User: The target is a BRCT domain-containing protein from Rozella allomycis.

Target sequence: MARTAKFLVALCRGIPILNRKWLEDSAVMNSFQPYDSYYLKDSAAEKKYGFKLRESLKSANENLLFKNIVIYITEGVKPDANTLRTIIQAAGGRIVTELDANINSEEKLIIISCDDDQKIWHEINEMSGLPIHSAEFILTGVLRQKVEFENHILLNK

Starting minibinder: MKKKEEEEEEEEEEELEELKKLLKVIKRIFKRAKKSGGPSIVVLVEDGNFVVEIEFDDDGFEIFFEFFEEV

Modelled complex:
């Protein structure tokens, strides 16, 4: 398993993620096979990131992970903001370009940054009163299908 | 050193050609299913950094084959 943007978007959409063998066996049988025994399995990746793919896919089919989550991303974050936006939007979240954007009472603002953007962290913290998370809030959060408000923290409030 | 690099390139080309042949068969299976009014199907098939997204809908059959970097 490779943690690619395409993989994460597919997970957020709750679509089946299958091993290549599904294609091979479908071709041999000249017919699309049921998915049941072909779901991608990678124990090393599941241990590394702390998730189970079948459970995460099930969660994604039942809920939008980032429903009511509003995300602000600083310029230096990797992967780039366009890549993160596709993942965030697939999970039902929205991105704002300014910290003072209108946020309704049901929404929560999450700030994503990186060490390269450290110079603006204190201004962001003073303006928002919120912690600053790494991009792993999105990337590992999608794998786990969990909004981890107290993890992946670069700066506490 | 060059010989090892050439062997790795040959292996990658053989794997890519084998995948292309497989996808031609899959495309043929889909065209048959579309004629029979088969349901829409969307799946991701992962093989390392190669990702194949297959969409079957009323308008057609699309295979997205892309090489992606990890994030």

Model: Every structure and effect described here is predicted by computation, not measured.

User: Before I order L22G/E53L/V71N, does it hurt predicted binding?

Model: Yes, predicted binding suffers badly, so the starting design stays. Binder Leu22 rests on target Leu23 and Glu24, binder Glu53 forms a salt bridge with target Lys6, and binder Val71 pairs backbones with target Arg3. The variant cannot be placed reliably, leaving the responsible swap unknown.

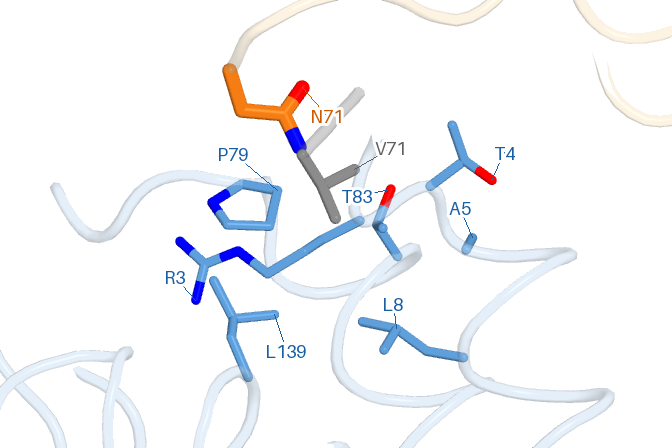
V71N near target Arg3, Pro79 and Leu139, with the old side chain gray, the new one orange and target residues blue. Here and below, any dashes link polar atoms that lie close in one sampled model; the text goes by what most predictions agree on, which may be fewer bonds.

User: What consequence does E18W/L44M/E70I have?

Model: Predicted binding weakens, and the swaps are dropped. Binder Glu18 has no lasting contact, but Leu44 nestles among target Lys6, Phe7, Ala10 and Ile17, and binder Glu70 meets target Ala2 and Arg3. Flexible methionine may fit leucine's pocket less well, though the variant's placement is uncertain.

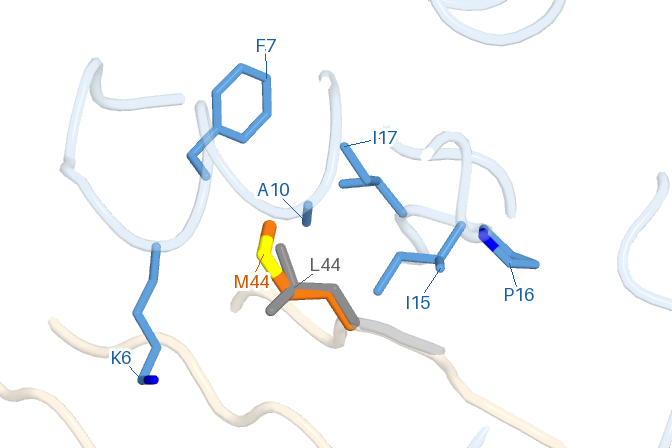
L44M among target Lys6, Phe7, Ala10 and Ile17.

User: Would I29V/V43L/V45F bind less well than the best design so far?

Model: Yes, it is modelled to bind less well and is set aside. Binder Ile29 covers the target's Asn30 to Phe32 loop, while binder Val43 and Val45 both touch target Trp22. Enlarging the valines may crowd that surface, but no dependable pose confirms it.

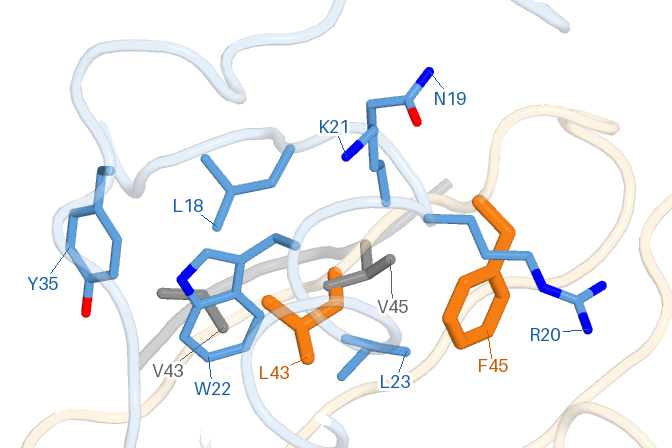
V43L/V45F laid onto the earlier pose, beside target Leu18, Trp22, Leu23 and Tyr35.

User: Would V42K be expected to raise or lower binding?

Model: Raise it, by prediction, making this the best design so far. Binder Val42 sits against target Ile15, whereas lysine only grazes Ile15 and Pro16. Binder Glu53 also loses its packing against target Lys6. These contacts do not explain the gain.

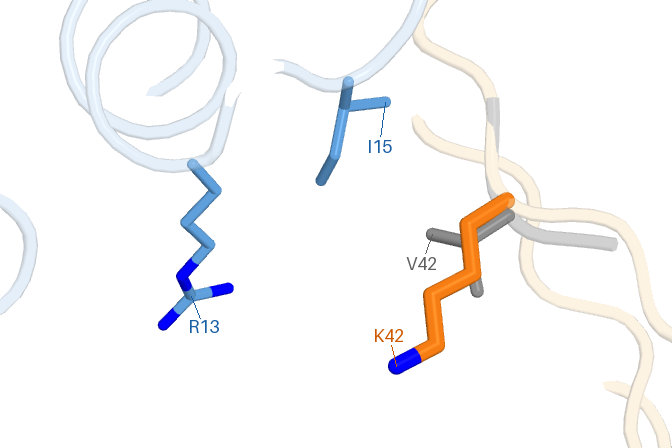
V42K beside target Arg13 and Ile15.

User: Before I41V/E53A goes on the order sheet, does it hurt binding?

Model: No, it is predicted to be essentially neutral, and is not kept. Binder Val41 touches target Phe32 as isoleucine does. Binder Ala53 gives up the salt bridge to target Lys6, suggesting that this bridge is dispensable.

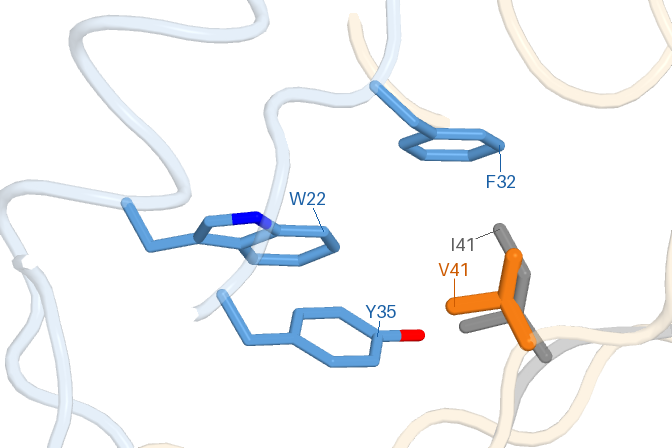
I41V near target Trp22, Phe32 and Tyr35.

User: What does E18D/F68Y/E70D do to binding?

Model: Computed binding is about unchanged, so the V42K design stays. Binder position 18 still skims target Arg20, and binder Tyr68 preserves the contacts with target Ala2 and Thr4. The shorter binder Asp70 lets go of Ala2.

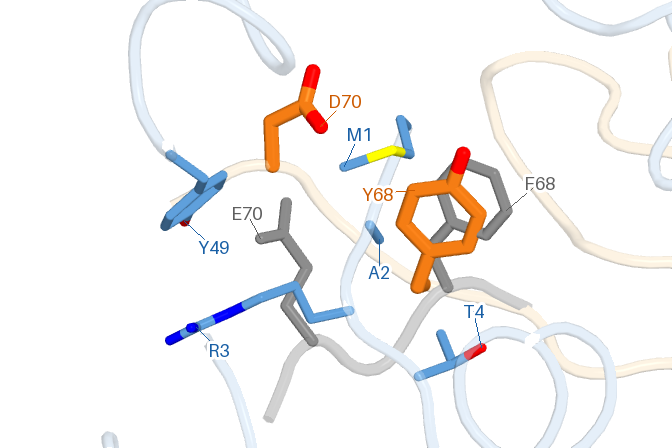
F68Y/E70D beside target Ala2, Arg3 and Thr4.

User: Would L44K/V51I/F68D bind less well?

Model: Yes, far less well in the prediction, and it is discarded. No reliable complex emerges. Binder Leu44 occupies a largely nonpolar pocket beside target Lys6, where another lysine plausibly costs both desolvation and repulsion. The other swaps, next to target Lys6, Ala2 and Thr4, may contribute.

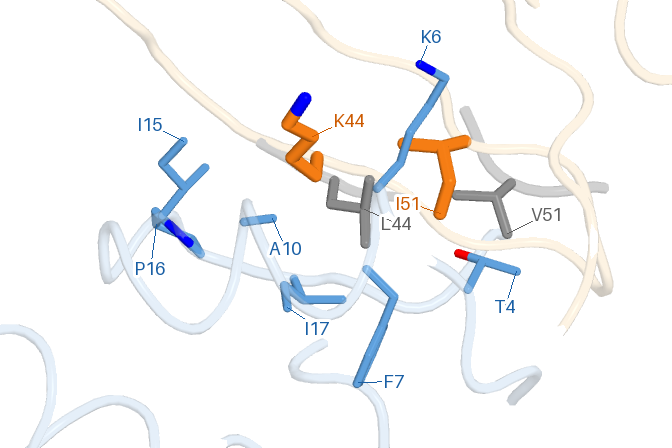
L44K/V51I near target Lys6, Phe7, Ala10 and Ile17.

User: Should I expect I26L/E53L to raise or lower binding?

Model: It raises predicted binding, and both swaps carry forward. Binder Leu26 keeps target Phe32 and trades Leu23 for Trp22 and Ala27, perhaps because its branching suits that patch. Binder Leu53 loses the bridge to target Lys6 and only brushes Ile15. This round cannot separate their contributions.

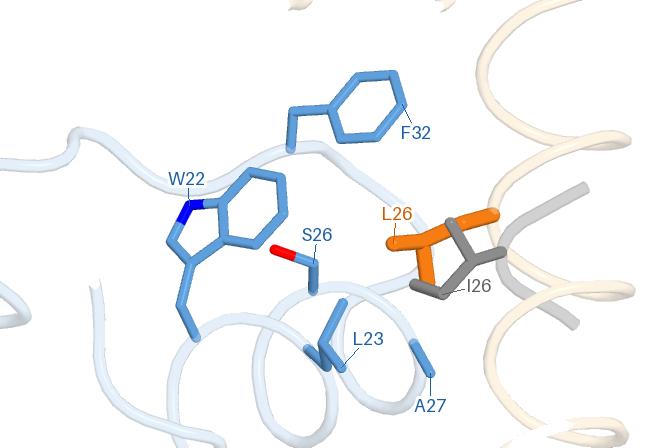
I26L among target Trp22, Leu23, Ala27 and Phe32.

User: Before I order F30I/L44E/V45A, does binding suffer?

Model: Yes, predicted binding drops sharply, so none is kept. The binder has no trustworthy placement. Its Glu44 would put charge in the leucine pocket, while Ile30 and Ala45 would offer less surface to target Phe32 and Leu23, respectively.

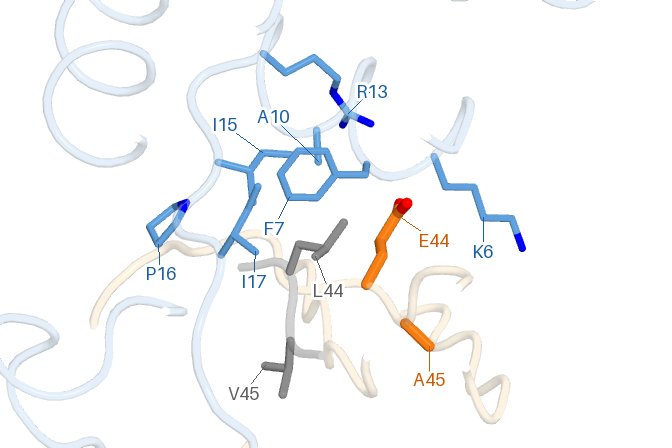
L44E/V45A near target Lys6, Phe7, Ala10 and Ile17.

User: What consequence does F30W/P39V/E70D have?

Model: Modelled binding becomes much weaker, and the variant is dropped. Binder Trp30 retains target Phe32, binder Val39 newly reaches it, and binder Asp70 loses target Ala2. Since E70D also appears in a neutral round, tryptophan's bulk or the loss of proline's rigidity seems the likelier cause.

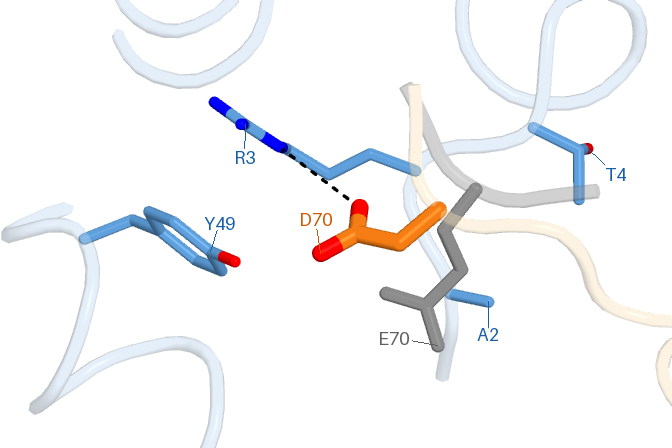
E70D beside target Ala2, Arg3 and Thr4.

User: Would D47T/E70D/V71Q bind less well than the best design so far?

Model: No, it is predicted to bind better, and all three carry forward. Binder Thr47 still touches target Arg20 without the salt bridge, and binder Glu15 now forms one instead. The binder's last two residues release the target, while its Leu44 gains target Phe7 and its Phe64 gains target Lys6. Freeing the tail may let the rest settle better.

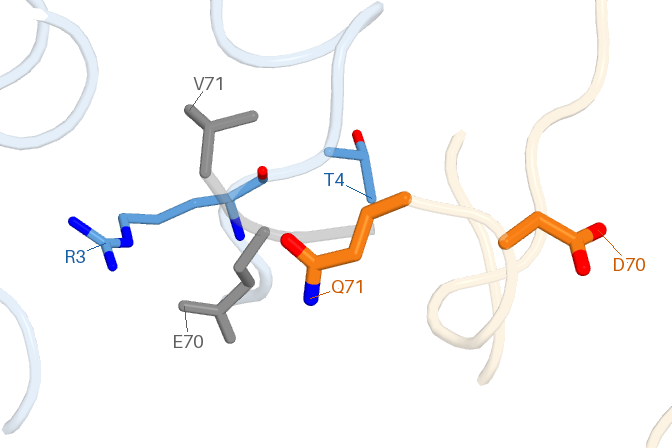
V71Q/E70D near target Arg3 and Thr4, with the old binder laid onto the new pose.

User: Would I29L/F30W/I41D raise or lower binding?

Model: Lower it, the prediction says, so it is not adopted. Binder positions 29 and 30 keep their partners, but Asp41 leaves target Phe32 to hydrogen-bond with Tyr35. Binder Val43 also loses target Pro16 and Trp22. The polar bond may not repay the lost nonpolar contact.

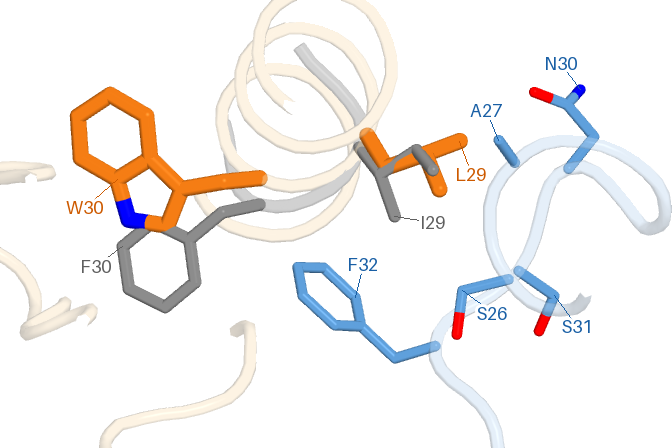
I29L/F30W beside target Asn30, Ser31 and Phe32.

User: Before I add F67L/F68I/Q71V to the order, does it hurt?

Model: No, it helps predicted binding and becomes the best design so far. Binder Leu67 and Ile68 give up target Thr4, though Ile68 holds target Ala2, and the restored binder Val71 stays free. Binder Glu46 gains a hydrogen bond to the backbone of target Met1, so the benefit may be indirect.

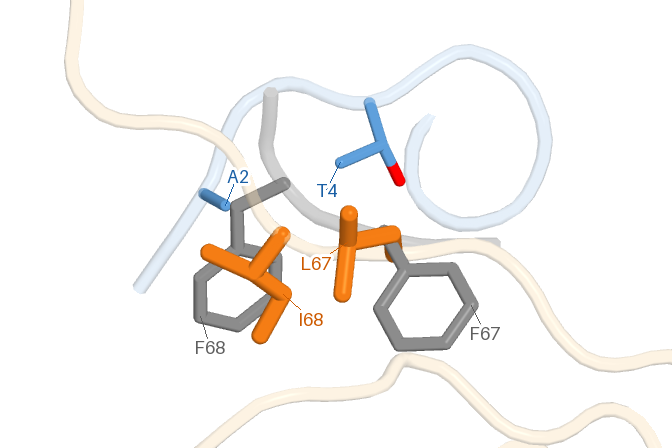
F68I/F67L near target Ala2 and Thr4.

User: How does F30M/I41L affect binding?

Model: Computed binding weakens, and neither swap stays. Both binder residues still meet target Phe32, and Leu41 adds target Trp22. However, binder Glu46, Phe64 and Glu66 lose interactions with target Met1, Lys6 and Thr4, respectively, which may outweigh that addition.

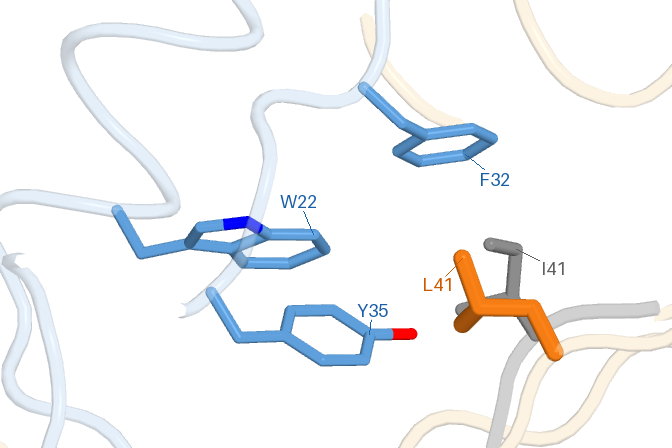
I41L beside target Trp22, Phe32 and Tyr35.

User: Would L26F/R32K/I41L bind less well?

Model: Yes, it is expected to bind less well and is left behind. Binder Phe26 spreads onto target Leu23 and Ser26, but binder Lys32 loses arginine's hydrogen bonds to target Asn30. As in the previous round with I41L, binder Phe64 and Glu66 lose contacts, hinting that this swap shifts the binder.

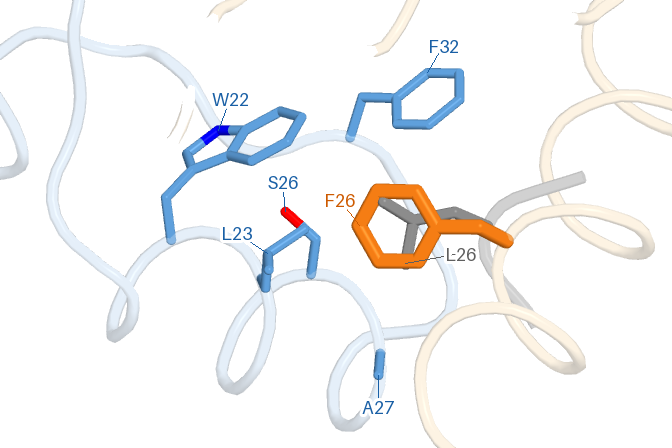
L26F among target Trp22, Leu23, Ser26, Ala27 and Phe32.

User: Relative to the best design so far, would R32F/V43I/E46Y raise or lower binding?

Model: It lowers predicted binding greatly and is rejected. Binder Ile43 keeps valine's partners, and Tyr46 adds target Phe7 and Ile17. Yet the hydrogen bonds to target Asn30 and Met1 disappear, along with binder Glu15's bridge to target Arg20. Extra aromatic contact apparently fails to compensate.

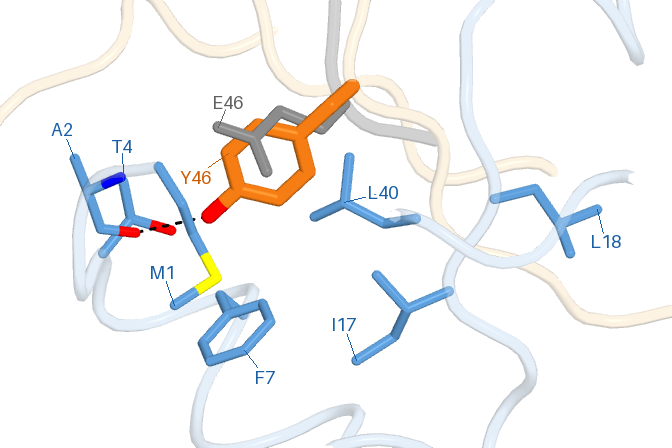
E46Y near target Met1, Phe7, Ile17 and Leu40.

User: Before I order L23N/K42L/E55I, does it harm binding?

Model: Yes, modelled binding suffers heavily, so the design stays as it is. Binder Leu42 keeps target Ile15 and removes a positive charge near target Arg13, but binder Ile55 forfeits the salt bridge to that arginine. Binder Leu23 hardly reaches the target, so asparagine there might instead unsettle the binder's own fold.

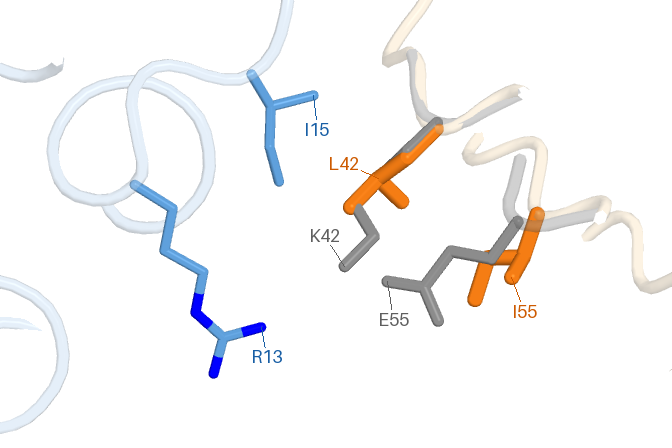
K42L/E55I beside target Arg13 and Ile15.

User: What consequence does E69D have?

Model: Essentially none for predicted binding, and it is not kept. Neither acid at this binder loop position makes lasting contact with the target.

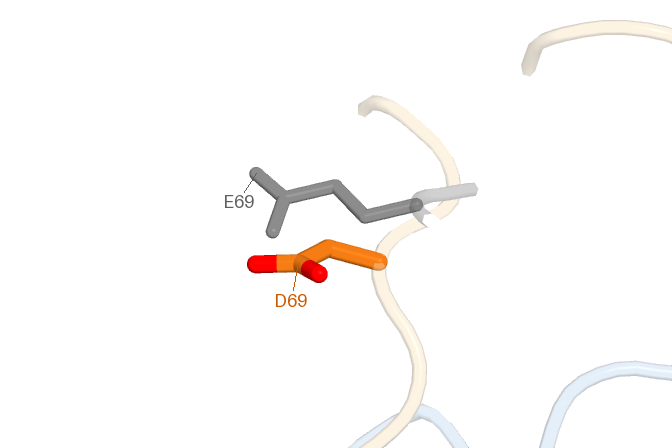
E69D, with no target residue close enough to be drawn.

User: Which design is best overall?

Model: The one carrying I26L/V42K/D47T/E53L/F67L/F68I/E70D. It is predicted to bind far better than the start, with a confidently modelled interface.

Its sequence: MKKKEEEEEEEEEEELEELKKLLKVLKRIFKRAKKSGGPSIKVLVETGNFVVLIEFDDDGFEIFFELIEDV

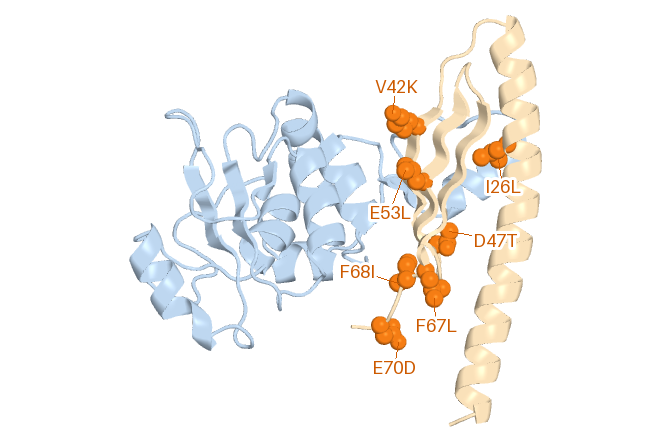
The final complex, with the target pale blue, the binder pale orange and side chains that differ from the start as orange spheres.

User: What does this target want from a binder?

Model: The predictions favor a binder strand whose Leu44 and Glu46 pair backbones with target Pro16, Leu18 and Arg20. Binder Leu44 fills the pocket by target Phe7, Ala10 and Ile17, flanked in the strand by compact valines. Binder Leu26, Ile29, Phe30 and Ile41 give target Phe32 a nonpolar surround.

Around this core, they favor binder Arg32 hydrogen-bonding to target Asn30, binder Glu15 and Glu18 facing target Arg20, and binder Glu55 facing target Arg13. Lysine is preferred over valine at binder position 42, the only gain traced to a single swap. The binder's last two residues need not grip the target.

Most swaps come in groups, so the warnings are inferences: avoid charge at binder positions 41 and 44, extra bulk at 30, 43 and 45, and giving up the polar contacts of Arg32, Glu46 or Glu55 for more nonpolar surface.